# A minibinder against LptC

The binder covered a broad stretch of β-strands on LptC, a bacterial periplasmic protein involved in lipopolysaccharide export. This surface was rich in methionine, phenylalanine and valine, with charged residues nearby. The starting design, 63 residues long, paired its first strand with a target strand and laid a long helix across the hydrophobic side chains. All structures and binding effects here are model predictions, and experiments might show otherwise.

Target sequence: MTAVSKYRYWLPLLPLLALLAGVYWLDKQVQQEIAVAAGNQRHDPDGIMDNFHATKMDLQGVPRFLLSATQMRHYPDHDTTELDFPRVTMLSSERPPLYVNGNRGNVSSRGDEVLFHENVVVRRDAGGDQSAMTLKTEYLRVLPNQDWVNTDRPVTMFNLNTTVHAIGLEMDNKARTMKLLSQVRSEHHVK

Starting binder: GPLNRYIIRLGGEVVEADDRSPDDGLSPAVRALLRFLRESSDRFVEPEARLASADSDDYDLIV

A model of the two together, with the target as the first chain:
Amino acid sequence: MTAVSKYRYWLPLLPLLALLAGVYWLDKQVQQEIAVAAGNQRHDPDGIMDNFHATKMDLQGVPRFLLSATQMRHYPDHDTTELDFPRVTMLSSERPPLYVNGNRGNVSSRGDEVLFHENVVVRRDAGGDQSAMTLKTEYLRVLPNQDWVNTDRPVTMFNLNTTVHAIGLEMDNKARTMKLLSQVRSEHHVK
Amino acid sequence: GPLNRYIIRLGGEVVEADDRSPDDGLSPAVRALLRFLRESSDRFVEPEARLASADSDDYDLIV
């Protein structure tokens, strides 16, 4: 009989302790949910490759497209990819190699849009009856699936004895044509 | 018949694939890279574009 009377003072505390535990547990669940939501809204990479070299080979086993970079970071929030110092080489049986380099690259979720930023250089080696060509700009936008390349930034092109400056360029790869948008100036060099 | 093949070298590791290789077990970065190589690399930049037009009365250029 007396043992039960000793515990009477503790019985009202059980509901209070349960409430406190429930509040504590709920607070932990809310903090966990906030952390998950914050992580889902953060722009964190889920994959990183350092100093990679990728090669695509054609049906005959001949290399046709080379891509390297000092780092590649894949971001799952929008399924985008960032590249540090991307280096692209395009090879053809009919044409000289083409190179595209930049300090930074960005690839959209389906490769529909590729951006090159800072010190962008497009270079084609000489071959056949064509002289070497170099194009320099600060920004280049490539839409591979639309056969389109453009920039709204200043461009400088070097071809044999000629240097061309313009602001903006559009290239239609289907038609194999290029449009210089404004402030076109040409310089002819005697060598 | 033959398929396009892909070699990705990263440090001491080599990943080989072709057009029909499954993506199972690849890191998200390697999957993204392979998808780009399969779908977008063939038409990246046309090197022999011809000047179609330029601003104002400048002159025709051959690139």
């Amino acid at each position: 009989m007396t043992a039960v009377s000793k515990y009477r003072y503790w019985l009202p505390l059980l509901p209070l302790l349960a409430l406190l535990a429930g509040v504590y547990w709920l607070d932990k669940q809310v903090q966990q949910e906030i952390a998950v939501a914050a992580g889902n809204q953060r722009h964190d990479p889920d994959g990183i490759m350092d100093n990679f070299h990728a090669t695509k080979m054609d049906l005959q086993g001949v290399p046709r497209f080379l891509l390297s970079a000092t780092q590649m970071r894949h971001y799952p929030d929008h399924d985008t990819t960032e590249l540090d110092f991307p280096r692209v080489t395009m090879l053809s049986s009919e044409r000289p190699p083409l190179y595209v380099n930049g300090n930074r690259g960005n690839v959209s979720s389906r490769g529909d849009e590729v951006l090159f930023h800072e010190n962008v250089v497009v270079r084609r080696d000489a071959g056949g009856d064509q002289s070497a060509m170099t194009l320099k700009t600060e920004y280049l936008r490539v839409l591979p699936n639309q056969d389109w390349v453009n920039t709204d930034r200043p461009v400088t092109m070097f071809n044999l004895n000629t240097t061309v400056h313009a602001i903006g360029l559009e290239m239609d790869n289907k038609a194999r044509t290029m449009k210089l948008l404004s402030q076109v100036r040409s310089e002819h060099h005697v060598k | 018949g033959p398929l396009n093949r892909y070699i990705i070298r990263l440090g001491g590791e080599v990943v080989e694939a072709d057009d029909r290789s499954p993506d199972d077990g690849l890191s998200p970065a390697v999957r993204a890279l392979l998808r780009f190589l399969r779908e977008s690399s063939d038409r990246f930049v046309e090197p022999e574009a011809r000047l179609a037009s330029a601003d104002s009365d400048d002159y025709d250029l051959i690139v």

Each trial altered the incumbent, meaning the best design up to that point.

## 1. R9L, L33M and D58Q

With R9L, L33M and D58Q, predicted binding deteriorated sharply versus the starting design. The binder's Arg9 had paired through its backbone with target His53, and its helical Leu33 had packed against target Met49, Phe52, Ala54 and Met72. Loop residue Asp58 had been marginal. No reliable pose emerged, and no single change could be blamed.

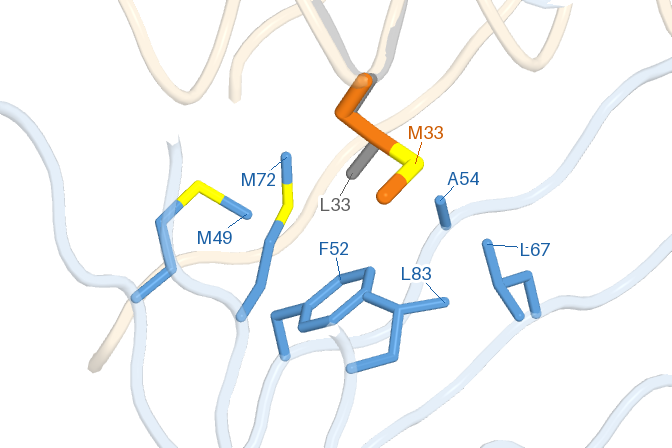
L33M near target Met49, Phe52, Ala54 and Met72, with the old side chain gray, the new one orange and target residues blue. Only one of the repeated predictions is pictured each time, with dashes for its possible hydrogen bonds; the text counts only contacts that most of the models share.

## 2. L33M, A52W and D58Y

The L33M, A52W and D58Y variant was predicted to bind far less tightly than the incumbent. Its placement was uncertain. The binder's Ala52 had rested against target Thr177 and bonded to the Met178 backbone, where tryptophan may have been too bulky. Flexible methionine might also have fitted worse than branched Leu33, but L33M was never tried alone.

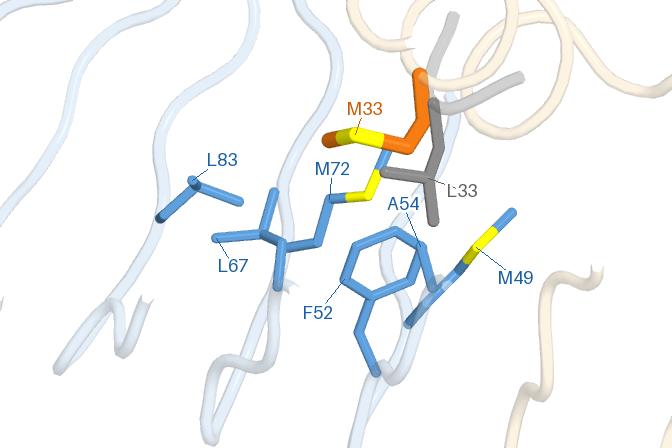
L33M beside target Met49, Phe52, Leu67 and Met72.

## 3. P28K, R50M and L51D

When P28K, R50M and L51D went in, predicted affinity fell steeply. In the binder's helix, Pro28 had touched target Asp46, Arg50 had made backbone hydrogen bonds to Arg176 and Met178, and Leu51 had packed against Met178 and Leu180. The variant had no dependable pose. Placing aspartate against hydrophobic side chains was one plausible cause.

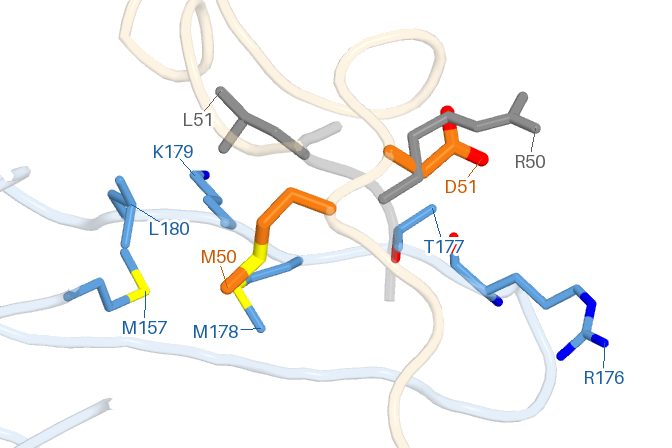
R50M and L51D near target Arg176, Met178 and Leu180.

## 4. S41D

S41D made modelled binding much worse, and the binder could no longer be placed with confidence. Its helical Ser41 had hydrogen-bonded to target Lys56 while lying against Phe65. Aspartate might pair with lysine, but a larger, charged group probably fitted poorly against the aromatic ring.

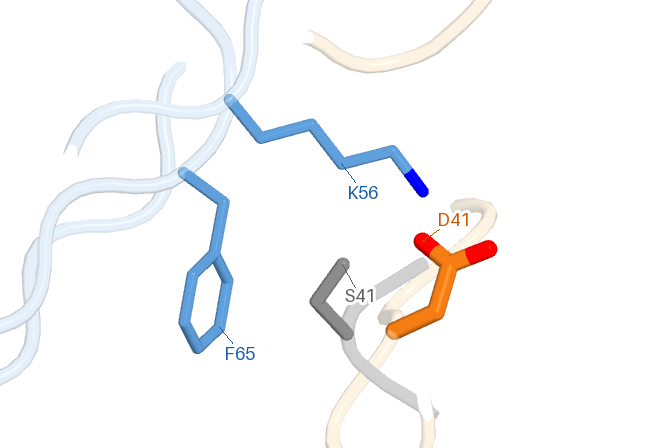
S41D, laid onto the earlier design's pose, beside target Lys56 and Phe65.

## 5. S53G

The S53G variant was expected to bind about as tightly as the incumbent, which was retained. The binder's loop residue Ser53 had formed a backbone hydrogen bond with target Leu180, whereas glycine made no lasting contact. Binder Asp55 also lost its bond to Leu180, and Glu46 its salt bridge to target Arg176. These links apparently contributed little.

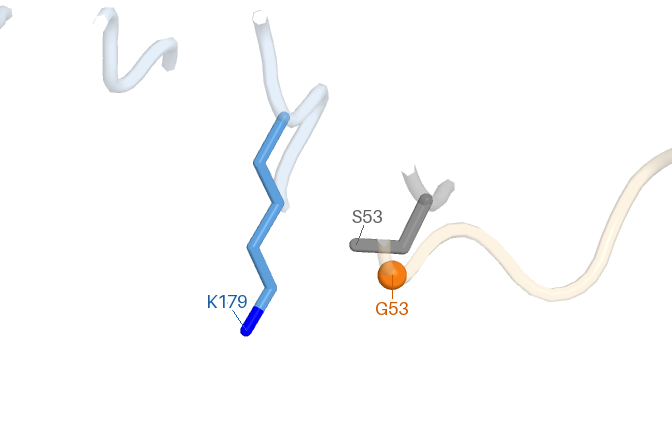
S53G near target Lys179.

## 6. F44M

With F44M, computed affinity dropped sharply. The binder's Phe44 had reached from the helix into a pocket of target Phe65, Val88, Met90, Val114, Phe116 and Val142. Methionine yielded no trustworthy pose, suggesting that the pocket needed a broad, rigid ring as well as hydrophobicity.

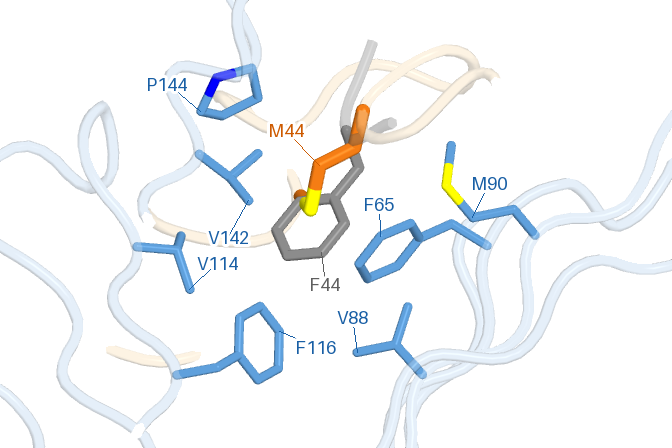
F44M among target Phe65, Met90, Val114, Phe116 and Val142.

## 7. P47L, E48R and A54W

P47L, E48R and A54W improved predicted binding, and the variant became the incumbent. The pose shifted. Binder Leu47 lay against target Pro144, Asp147 and Asn173, where proline had touched Arg95. Glu48 had contacted target Gln130 and Arg176. Its replacement packed against Met90, Arg95 and Leu98 and bonded to the backbone of Arg95 and Pro96, despite the nearby like charge.

In the binder's loop, Ala54 had touched only target Val184, but tryptophan spread across Met133, Met157, Phe158, Val164 and Met178. A large ring suited that hydrophobic patch, although this trial could not apportion the gain.

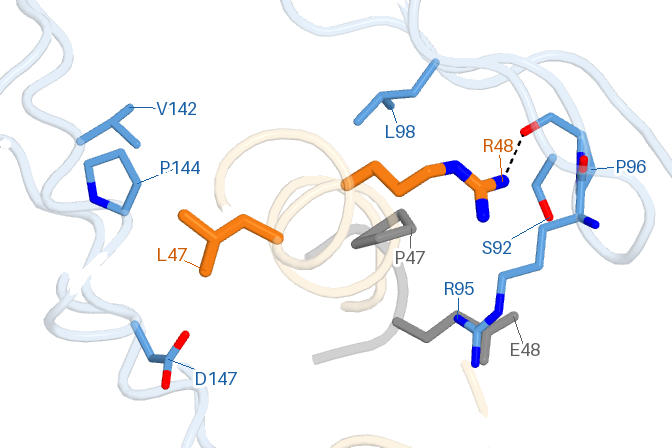
E48R and P47L near target Arg95, Leu98, Pro144 and Asp147, with the old binder laid onto the new pose.

## 8. R9Y, D55L and D60I

The R9Y, D55L and D60I variant was predicted to bind far more weakly than the incumbent. Binder Tyr9 preserved the strand pairing with target His53. Leu55, however, gave up aspartate's salt bridge to target Arg124 and hydrogen bond to Asn159. In the binder's last strand, Ile60 lost the backbone bonds that Asp60 had made to target Arg176 and Met178. These polar losses probably outweighed Tyr9's added packing.

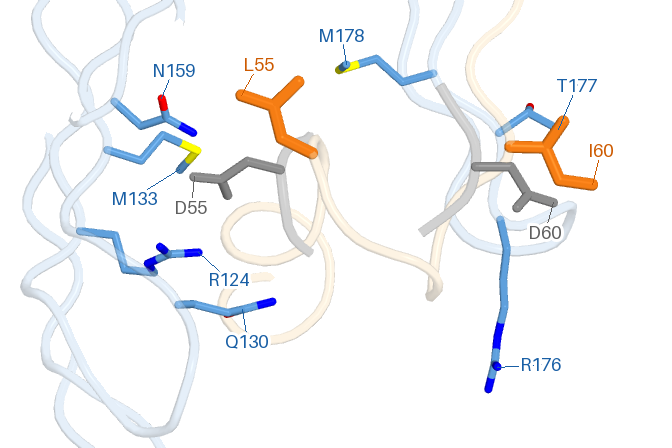
D55L and D60I near target Arg124, Asn159, Arg176 and Met178.

## 9. D42P, R50Y and L51I

After D42P, R50Y and L51I, predicted affinity held, and the incumbent stayed. Binder Pro42 lost the salt bridge to target Lys56, and Ile51 kept Leu98 and Met171 but lost Val149. Tyr50 still packed against target Met171 and Asn173, without arginine's hydrogen bond to Asn173 or its like charge near Arg176. Gains and losses may have cancelled.

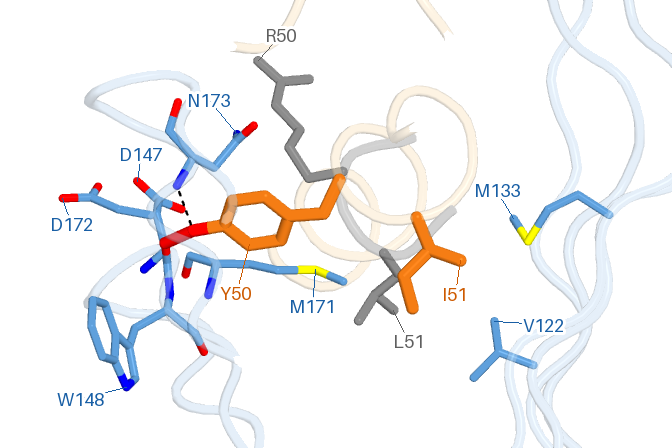
R50Y and L51I near target Met171, Asp172 and Asn173.

## 10. W54A

With W54A, modelled binding deteriorated, so tryptophan was kept. Alanine only grazed target Met171 and Met178, leaving the patch around Met133, Met157 and Phe158 uncovered. This single reversal showed that binder Trp54 contributed in the shifted pose.

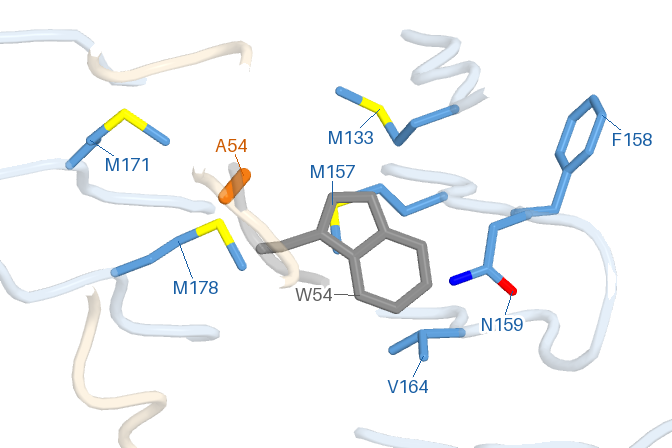
W54A beside target Met133, Met157, Phe158, Val164 and Met178.

## 11. L37F

The L37F variant was expected to bind less tightly than the incumbent. The binder's helical Leu37 had packed against target Phe65, and phenylalanine added Ala54, Lys56 and Leu67. The extra contacts did not explain the decline. Neighbouring binder Phe36 lost target Val114, so the ring may have crowded the helix.

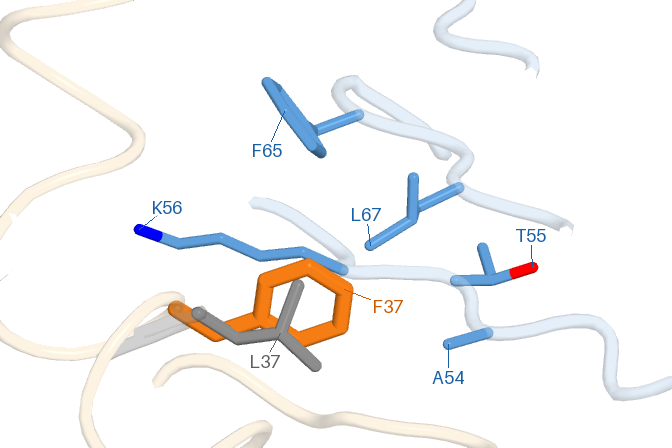
L37F beside target Ala54, Lys56, Phe65 and Leu67.

## 12. R50G

When R50G was introduced, predicted affinity rose greatly, giving a new incumbent. Binder Arg50 had contacted target Met171 and Asn173 while carrying a positive charge close to Arg176. Glycine hardly touched the target, and binder Glu46 and Tyr59 gained hydrogen bonds to Asn173. Relief of repulsion may have helped. Tyrosine had also removed the charge without a gain, albeit alongside other changes, so losing bulk probably mattered too.

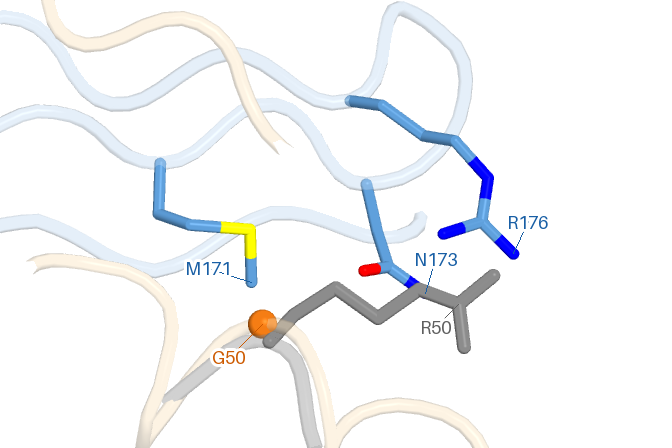
R50G near target Met171, Asn173 and Arg176.

## 13. E46M

With E46M, computed binding held steady, and the change was not kept. Both residues at this helix position bonded to target Asn173 through the backbone, which likely made the side chain unimportant.

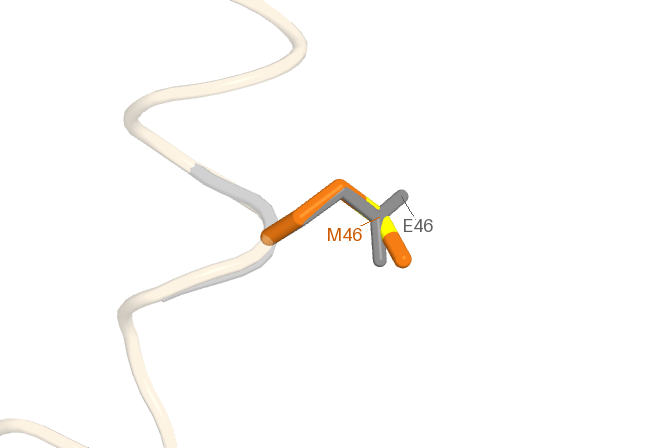
E46M, with no target residue close enough to be drawn.

## 14. E39D

The E39D variant was predicted to bind about as well as the incumbent, which remained. The binder's Glu39 had only brushed target Arg110, and the shorter aspartate made no persistent contact. There was apparently little to lose.

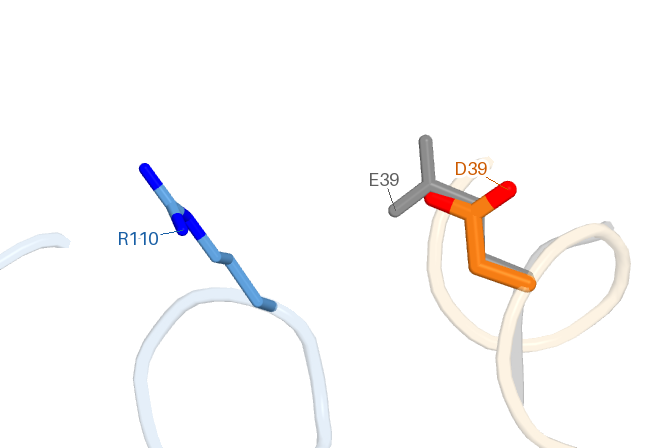
E39D near target Arg110.

## 15. Y6S, E39L and R48N

With Y6S, E39L and R48N, expected affinity fell sharply. Binder Ser6 lost most of tyrosine's packing against target Lys56, while Leu39 picked up Gly111. Asn48 retained target Leu98 but lost Met90, Arg95 and the Pro96 backbone bond. The shorter side chains at 6 and 48 were the likelier causes, though neither was isolated.

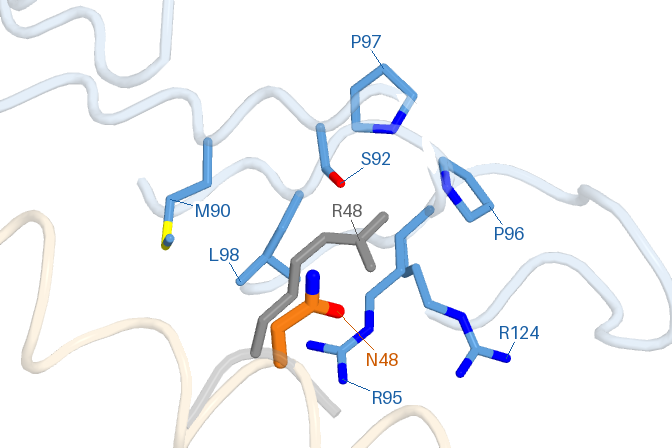
R48N near target Met90, Arg95, Pro96 and Leu98.

## 16. F36W, F44Y and S53V

F36W, F44Y and S53V made predicted binding far worse. Binder Phe36 had packed against target Phe65, Val107, Gly111 and Val114, but tryptophan kept only Val107. Tyr44 gained target Pro144 and lost Phe116 and Val142, perhaps because its hydroxyl was unwelcome in the pocket. Val53 lost serine's already faint contacts. The two altered rings probably mattered most.

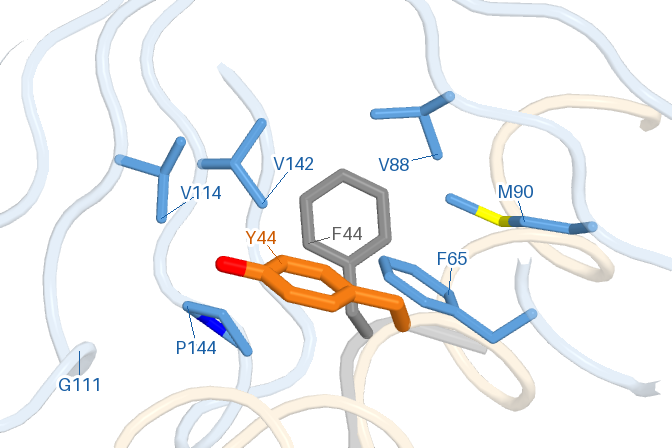
F44Y among target Phe65, Met90, Val114, Val142 and Pro144.

## What LptC wants from a binder

The best design came from trial 12. It carried P47L, E48R, R50G and A54W and was predicted, with a confident interface, to bind far better than the start.

Final binder: GPLNRYIIRLGGEVVEADDRSPDDGLSPAVRALLRFLRESSDRFVELRAGLASWDSDDYDLIV

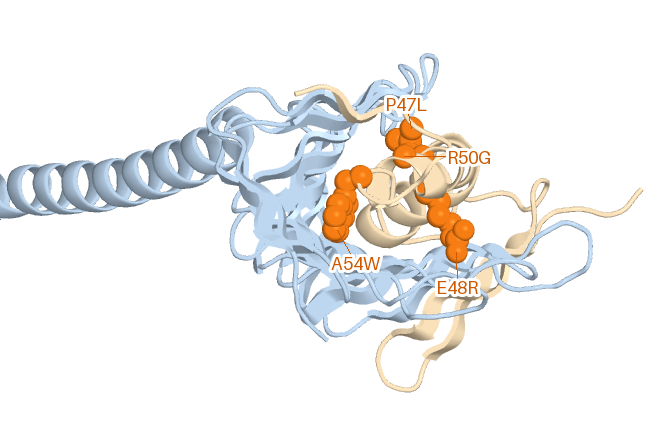
The final complex, with the target pale blue, the binder pale orange and the changed side chains as orange spheres.

The predictions favored phenylalanine at binder position 44, in the pocket around target Phe65 and Phe116, and tryptophan at 54, on the patch around Met157 and Phe158. They also favored glycine at 50, leucine over phenylalanine at 37, and serine over aspartate at 41.

Evidence from combined changes was less direct. It supported keeping binder Leu33, Phe36 and Leu47 for packing, Tyr6 against target Lys56, Arg48 reaching the Pro96 backbone, and Asp55 opposite Arg124. Backbone pairing secured both ends, through binder residues 5, 7 and 9 and through 60 and 62. Binder positions 39 and 46 tolerated the single changes tried.

The predictions argued against a bulky positive residue beside target Arg176, a negative charge against Phe65, and enlarging side chains that already fitted.